# Mutational analysis of a minibinder designed against a Cupriavidus G39P-domain protein

The target was the replicative helicase inhibitor G39P N-terminal domain-containing protein from Cupriavidus.

Target sequence: MKAEDRTEFTQVIRATFDNYGRQSPLPETLRVWWASLEIYGIQQFRMACLAHIRREPKFPPTLAQLLDLLGHRDPERVGVEEAWSRAVLACNEAETVVMNDEIAEAWGVARPIFDLGDEIGARMAFKEAYQRITSRAAGPVKWWPSIGSDPHKRDAALAEARRVGLLPASQVQGLLPMAMEKGEKPDPEGLKRLREEVAKLEPASVKLQRAREERSAAERAQVAARKRELAASVTAYAKERA

Starting binder sequence: SAEREELIAALEDLIERRPAYRESLRLQGLDIAAAGEEPIEELRRHLRRYAPFGPPSPIVARALAR

The two are predicted to dock like this:
Amino acid sequence: MKAEDRTEFTQVIRATFDNYGRQSPLPETLRVWWASLEIYGIQQFRMACLAHIRREPKFPPTLAQLLDLLGHRDPERVGVEEAWSRAVLACNEAETVVMNDEIAEAWGVARPIFDLGDEIGARMAFKEAYQRITSRAAGPVKWWPSIGSDPHKRDAALAEARRVGLLPASQVQGLLPMAMEKGEKPDPEGLKRLREEVAKLEPASVKLQRAREERSAAERAQVAARKRELAASVTAYAKERA
Amino acid sequence: SAEREELIAALEDLIERRPAYRESLRLQGLDIAAAGEEPIEELRRHLRRYAPFGPPSPIVARALAR
């Protein structure tokens, strides 16, 4: 949420508590709620409040309940190994990687060493910097997308970030190529083309089934390849003993 | 101001080298076409986020050294 969303934030909370016949939290409490919730979009926050109203008949939401509905993860940072992997991937122009300021700062320390070809030294410098930066940090970290040029990798990375709660759904939805070309008003010809393209496409259930079948076939192929490698090793060993 | 213009030029250089970063910035609240209306601190913050992952750029390096 942005600073201009503060009024709507307060109004949404007031309306939510009014639904239960309760007074909204005091201003001091709302400042604490804002600090924890500002990393989410105002639209996503409104949807979380509505979801609570639909599920809970008696009690207005607590901060923890809203964070759970928003898919908030434990405020602990990702481990250093995951942070390193994200930073290295973000250097590839094709890759889309969801990042945070702490990872980016630590990579800034390691990058000159990495550019010299000293990957081991760069990883050690990154690890030391990341541990120092995260150890002094207070409060939750904000995640943001480093969007890459490959649309399939972009879609996969953003869908995963949404699934695990790093990014709000409104950000993921707005990143599709067709959605990025549209302003406030839909392009009627664009919508017609989209409907025609969707009518030609396989249903999502068919795509999911094909993906499952492909993964299963890949697993069987991997097992078969391991069996061939073992058989080749047995043959090579027998030949050497002849 | 000269600082503002330098930061905007650095952000435009970043986008030229990585066009997908235009959308990254837009989602963080920075439309590059309207960057002249953004606070200087916000321009600098966005540049610091993305600069470490792009190729080295003298324009970007000068803008961040201020």

All structures and binding effects reported here were computed, and none was measured.

## 1. E16G/Y50F

Binder Glu16, in helix 1, made no lasting contact with the target. Tyr50, in helix 3, lay against target Trp144 and Ser146 and hydrogen-bonded to the Pro145 backbone. The variant showed neither gain nor loss in predicted binding, and the starting design remained the baseline. Phe50 kept the ring contacts without the hydrogen bond, suggesting that the hydroxyl was dispensable in this background.

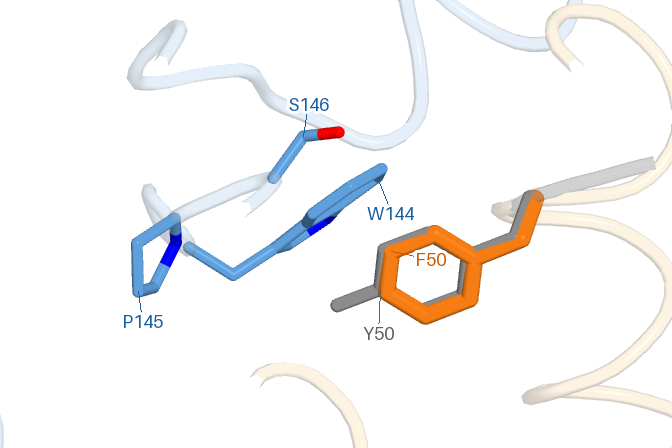
Y50F beside target Trp144, Pro145 and Ser146, with the old side chain in gray, the new one in orange and target residues in blue. The close-ups each come from a single predicted structure, whose polar contacts are dashed; the discussion ignores those that don't recur across predictions.

## 2. R18L/S24V

Binder Arg18, in a loop, hydrogen-bonded to the backbone of target Ala90 and touched Glu93. Ser24, in helix 2, bonded to the target's Ile147 backbone. For predicted binding, R18L/S24V was very harmful, and it was discarded. No reliable complex emerged, possibly because neither hydrocarbon side chain can donate a hydrogen bond.

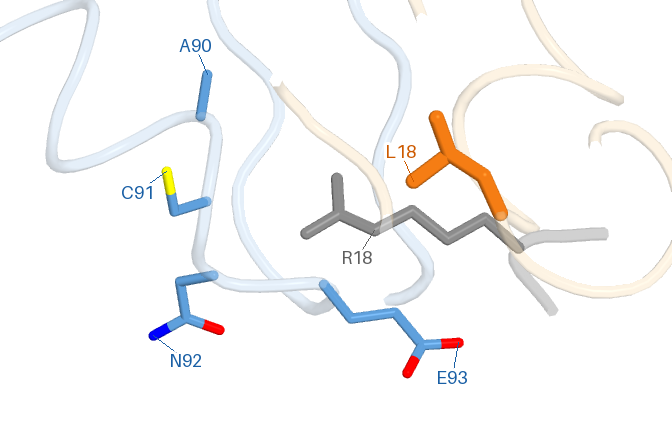
R18L near target Ala90, Cys91 and Glu93.

## 3. S24R/L27R

Both mutations fell in binder helix 2, where Ser24 bonded to the target's Ile147 backbone and Leu27 rested against Pro145, Ile147 and Leu175. Compared with the baseline, the pair was predicted to reduce affinity sharply and was rejected. The binder could not be placed with confidence. Long, charged arginines may fit poorly on this largely nonpolar patch.

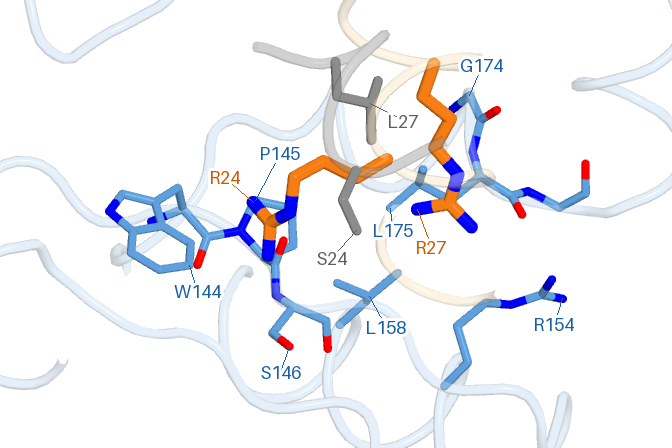
S24R and L27R near target Trp144, Pro145, Ser146 and Leu175.

## 4. A20G/E38A

Binder Ala20, in helix 2, contacted target Ile147 and Gly148, while loop residue Glu38 had no stable partner on the target. Once A20G/E38A was introduced, the design became a tighter binder in the prediction and was adopted as the baseline. Gly20 only grazed Ile147, and Ala38 formed no lasting contact, so these contacts did not explain the gain.

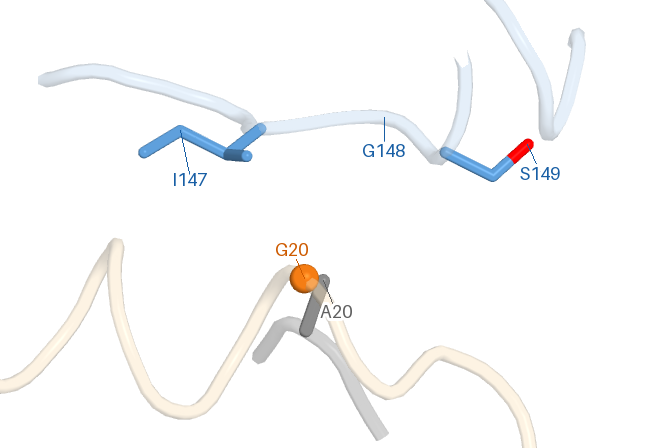
A20G beside target Ile147, Gly148 and Ser149.

## 5. L27K/A51Q

In the new baseline, binder Leu27 rested on target Pro145, and Ala51 in helix 3 brushed Arg111. The L27K/A51Q variant was dropped, as it was predicted to bind far worse. Its position on the target was uncertain. As with Arg27, a charge beside the nonpolar proline ring may have been unfavorable, although Gln51 could also have contributed.

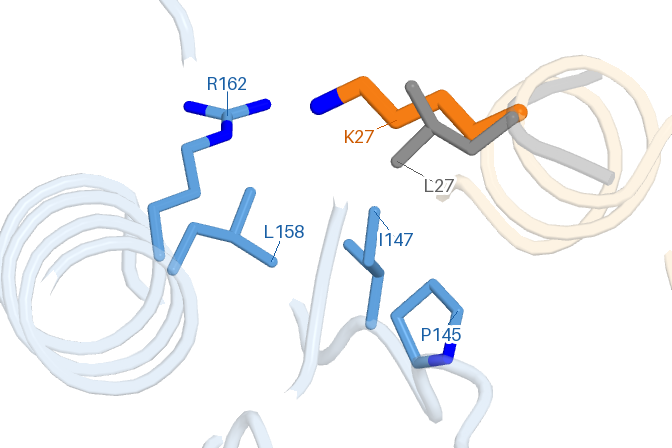
L27K near target Pro145, Ile147, Leu158 and Arg162.

## 6. E12R/P52Q

Binder Glu12, in helix 1, did not engage the target. Pro52, in helix 3, hydrogen-bonded through its backbone to target Trp107 and Arg111. For computed binding, E12R/P52Q was beneficial, and the variant became the baseline. Gln52 kept those bonds and added others to the backbone of target Ala104 and Gly108. Its amide may have helped by reaching groups that proline cannot bond to, but an indirect effect of Arg12, which formed no lasting contact, was not excluded.

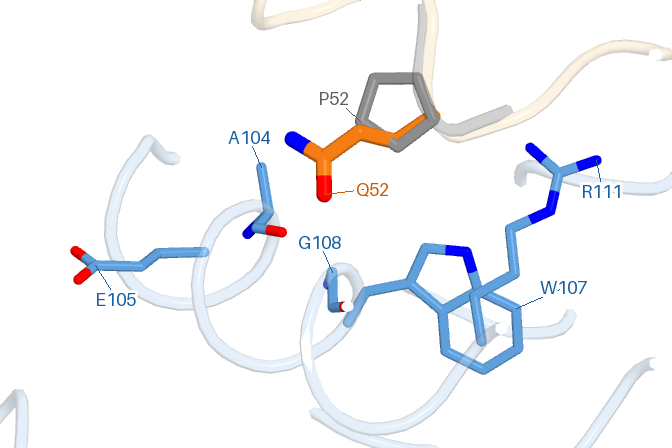
P52Q beside target Ala104, Trp107, Gly108 and Arg111.

## 7. R18F/F53L

Binder Arg18 now bonded to the backbone of target Ala90 and Cys91 and still touched Glu93. Phe53, in helix 3, nestled among target Ala87, Ala90, Met99, Ala104 and Trp107. Relative to the baseline, R18F/F53L was predicted to lower affinity greatly and was not kept. No dependable binding mode was found. Phe18 cannot supply arginine's hydrogen bonds, and the smaller Leu53 may have underfilled the hydrophobic pocket.

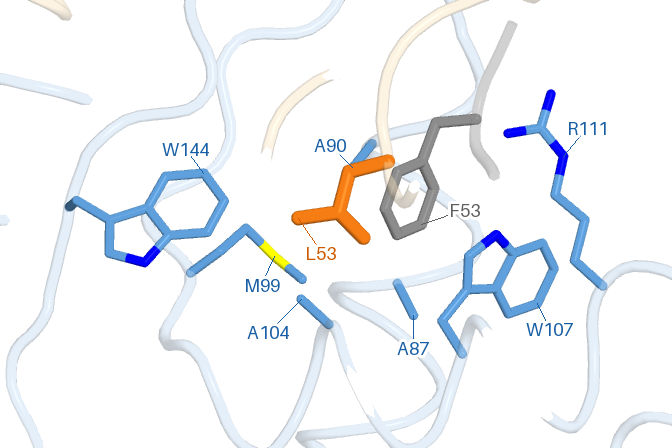
F53L among target Ala87, Ala90, Met99, Ala104 and Trp107.

## 8. Y21R/A38L

Binder Tyr21, in helix 2, by now touched target Ser146 and Ile147 only lightly, and Ala38 had no persistent contact. With Y21R/A38L introduced, the design became a much weaker binder in the model, and the baseline stood. Arg21 hydrogen-bonded to target Ser146 and the Ile147 backbone, while Leu38 remained unengaged. The binder shifted, bringing its Leu27 against target Leu175 but separating its Arg18 from Ala90 and its Gln28 from Pro145. The new bonds may have come at the expense of the overall fit.

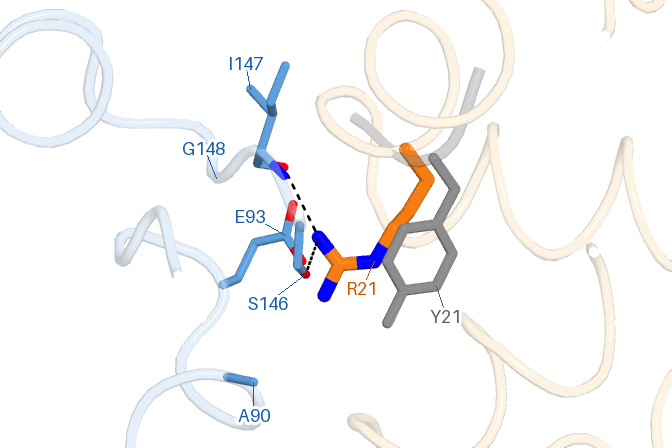
Y21R near target Ser146, Ile147 and Gly148.

## 9. D31S/Y50F

Binder loop residue Asp31 had no lasting target contact, while Tyr50 retained its contacts with target Trp144, Ser146 and the Pro145 backbone. The D31S/Y50F variant bound far worse in the prediction and was dropped. No convincing complex was obtained. Because Y50F had been tolerated in variant 1, the contacts alone did not explain this result. Asp31 may have supported the binder's loop, or the tyrosine hydroxyl may have mattered more in this background.

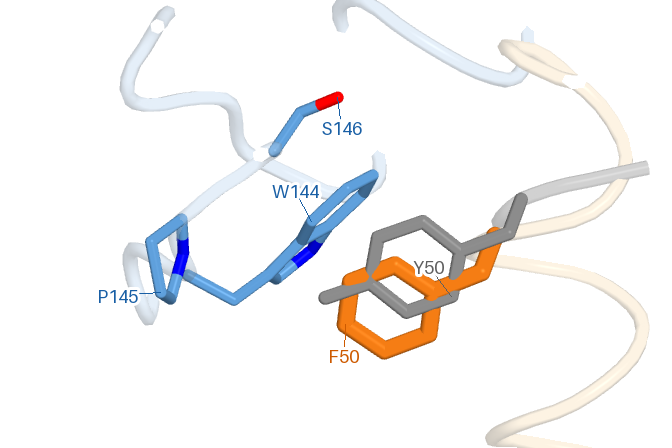
Y50F near target Trp144, Pro145 and Ser146.

## 10. R17E/D31R/R45N

Binder Arg17, in helix 1, lightly touched target Glu93, whereas Asp31 and helix 3 residue Arg45 did not engage the target. For modelled binding, the combination was severely detrimental, and it was rejected. The binder's placement was unresolved. Glu17 may have been repelled by target Glu93, though every mutation here altered a charge and might have disturbed the binder itself.

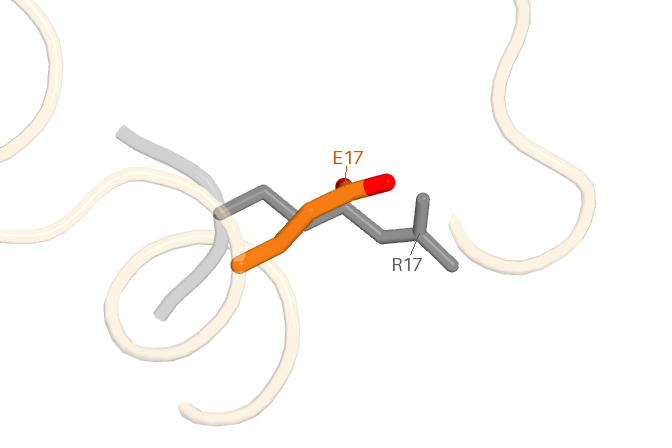
R17E, with no target residue close enough to be drawn.

## 11. S24V/F53L

Binder Ser24 now hydrogen-bonded to the backbone of both target Pro145 and Ile147, and Phe53 occupied the pocket beside Trp107. Against the baseline, S24V/F53L was predicted to weaken affinity substantially and was discarded. No trustworthy pose resulted. Loss of the serine hydroxyl or of the aromatic ring could account for this, but neither mutation was tested alone.

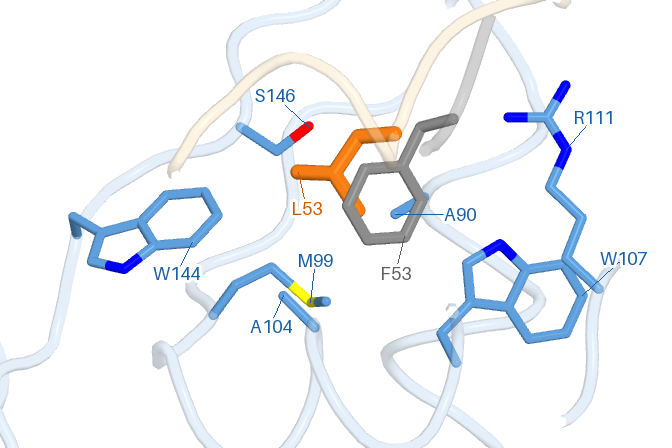
F53L near target Ala90, Met99, Ala104 and Trp107.

## 12. E23L/E37D

Binder Glu23, in helix 2, lay against target Ile147, and loop residue Glu37 had no stable contact. Once these mutations were made, the design was expected to be a far weaker binder and was set aside. Leu23 only skimmed target Ile147, Arg154 and Leu175, and Asp37 stayed unengaged. The binder shifted, and its Tyr50 lost contact with target Ser146. Added hydrophobicity apparently did not compensate for the looser fit.

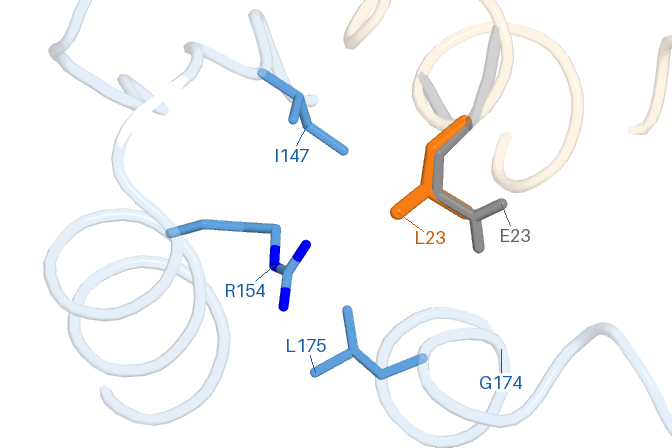
E23L near target Ile147, Arg154 and Leu175.

## 13. E42K/F53Y

Both positions lay in binder helix 3, where Glu42 made no lasting target contact and Phe53 filled the hydrophobic pocket. The E42K/F53Y variant was dropped for much poorer predicted binding. The binder adopted a different pose, with Tyr53 against target Ile147, Leu175 and Leu176 and hydrogen-bonded to Arg154. Lys42 gained no contact. The original pocket may have offered neither room nor a polar partner for the added hydroxyl.

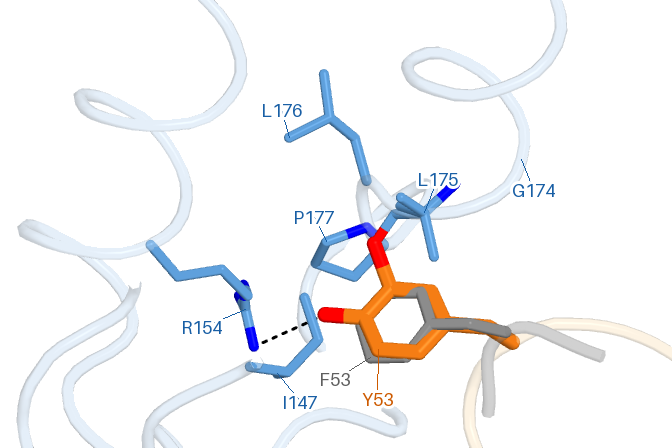
F53Y near target Ile147, Arg154, Leu175 and Leu176.

## 14. R18W/Q52E

Binder Arg18 bonded to the backbone of target Ala90 and Cys91. Gln52 bonded to that of Ala104 and Gly108, and through its own backbone to Trp107 and Arg111. For predicted binding, R18W/Q52E was highly damaging, and the baseline was retained. The complex could not be modelled reliably. Bulky tryptophan probably could not reproduce arginine's bonds, and glutamate, unlike glutamine, cannot donate side-chain hydrogen bonds to backbone carbonyls.

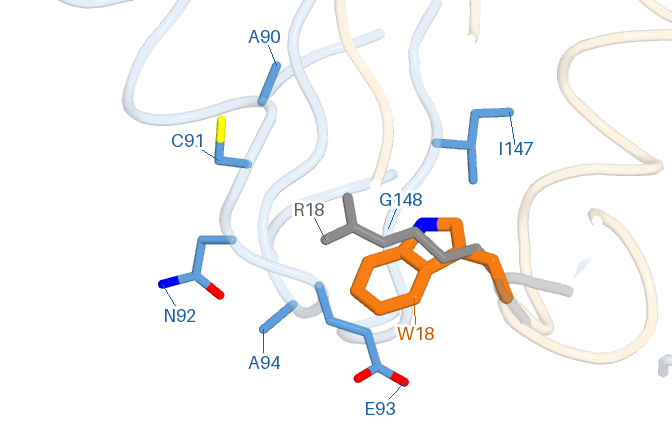
R18W near target Ala90, Cys91, Asn92 and Glu93.

## 15. L27V/E37V/Y50F

Binder Leu27 contacted target Pro145, Glu37 was unengaged, and Tyr50 met target Trp144, Ser146 and the Pro145 backbone. Compared with the baseline, the variant was predicted to lose much of its affinity and was rejected. In a shifted pose, Val27 touched target Pro145, Gln171 and Leu175, and Val37 had no steady partner. Phe50 retained only Trp144, and binder Gln28 lost Pro145. A poorer fit along target residues 144–146 may have been responsible.

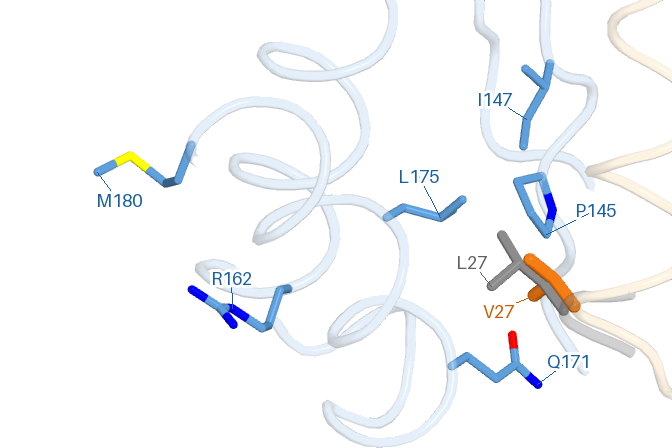
L27V near target Pro145, Gln171 and Leu175.

## 16. E23W/L27W/A34E

Binder Glu23 and Leu27 rested against target Ile147 and Pro145, respectively, while loop residue Ala34 had no lasting contact. With these mutations in place, the design became a far weaker binder by prediction and was not carried forward. No credible docked structure emerged. Tryptophans on neighboring turns of helix 2 may have been too bulky for this surface.

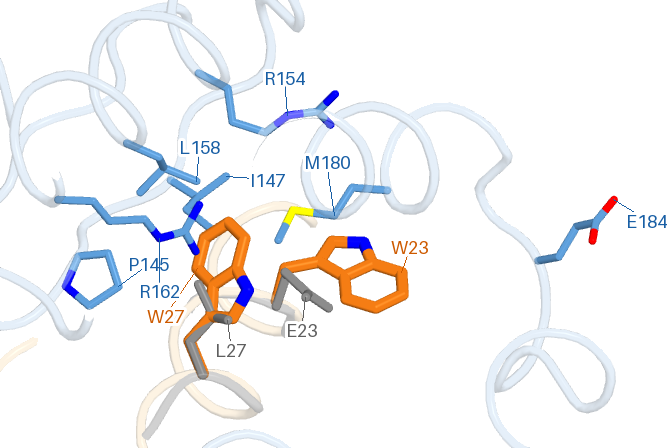
E23W and L27W near target Pro145, Ile147, Arg154 and Leu158.

## 17. A51E/Q52P/G54L

Binder Ala51 grazed target Arg111, and loop residue Gly54 bonded to it through the main chain. Gln52 hydrogen-bonded to target Ala104, Trp107, Gly108 and Arg111. The variant was predicted to bind better and was kept as the baseline. Glu51 formed a salt bridge and a main-chain hydrogen bond with Arg111, and Leu54 preserved the bond made by glycine. The restored Pro52 kept only its bond to Trp107, so the glutamine's extra bonds were not essential here. Charge pairing with Arg111 plausibly drove the gain, although it was not isolated.

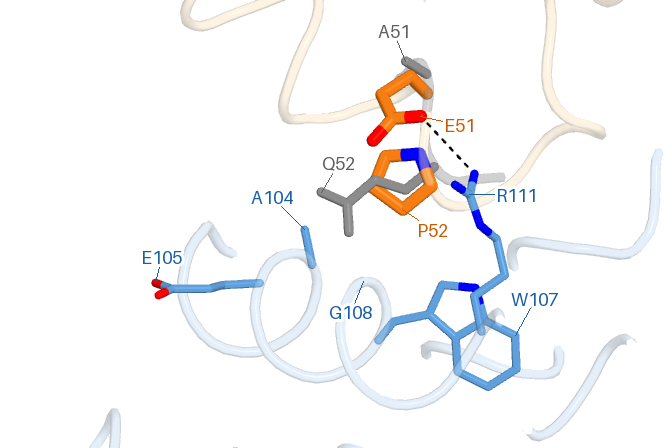
A51E and Q52P beside target Ala104, Trp107, Gly108 and Arg111.

## 18. R18H/L54S

Binder Arg18 bonded to the backbone of target Ala90 and Cys91 and touched Glu93, while the Leu54 backbone bonded to target Arg111. For computed binding, R18H/L54S was strongly harmful, and it was discarded. Ser54 kept its bond, whereas His18 retained only the Glu93 contact. The shorter histidine probably could not reach the target backbone, though a role for the Leu54 side chain remained possible.

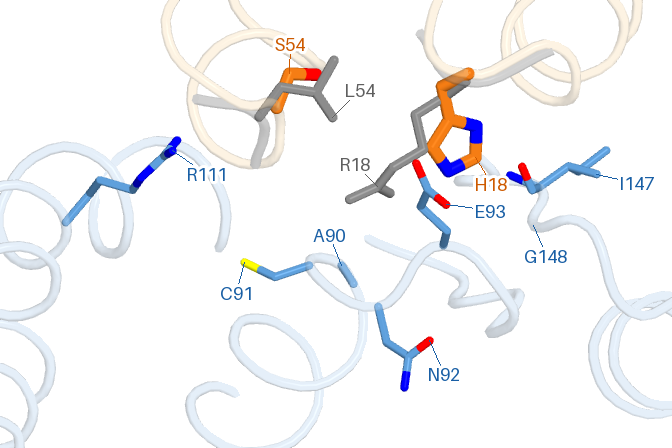
R18H and L54S near target Ala90, Cys91, Glu93 and Arg111.

## Final design and target preferences

Variant 17 was the best design overall, carrying E12R/A20G/E38A/A51E/G54L relative to the start. It was predicted to bind far better than the starting design, with a confidently modelled interface.

Final binder sequence: SAEREELIAALRDLIERRPGYRESLRLQGLDIAAAGEAPIEELRRHLRRYEPFLPPSPIVARALAR

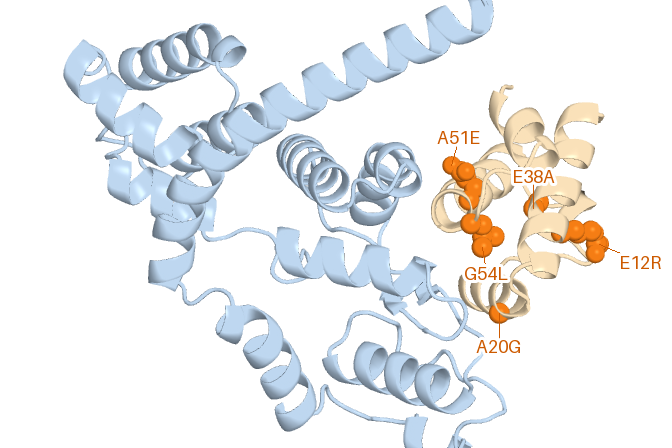
The final complex, with the target in pale blue, the binder in pale orange and side chains that differ from the start as orange spheres.

The predictions favored phenylalanine at binder position 53, in the hydrophobic pocket formed by target Ala87, Ala90, Met99, Ala104 and Trp107. They also favored arginine at position 18, long enough to donate hydrogen bonds to the target's Ala90 and Cys91 backbone. Nearby, target Arg111 was well served by an acidic side chain at binder position 51 and by the main chain at 51 and 54. Position 52 accommodated proline or glutamine.

Along target residues 144–147, the preferred binder residues were a small hydrogen-bonding serine at 24, a medium-sized nonpolar leucine at 27 and an aromatic ring at 50, where tyrosine was the safer choice. Binder Glu23 and Gln28 also lined this stretch, and Arg49 touched target Trp144 and paired with Asp101. Gln28 and Arg49 were never mutated.

The predictions disfavored variants that replaced binder Arg18, Ser24 or Phe53, placed positive charge at 21 or 27, or put large hydrophobic groups at 23. New contacts accompanied by a shifted pose also fared poorly. Because every variant combined mutations, these preferences for individual positions remained inferences.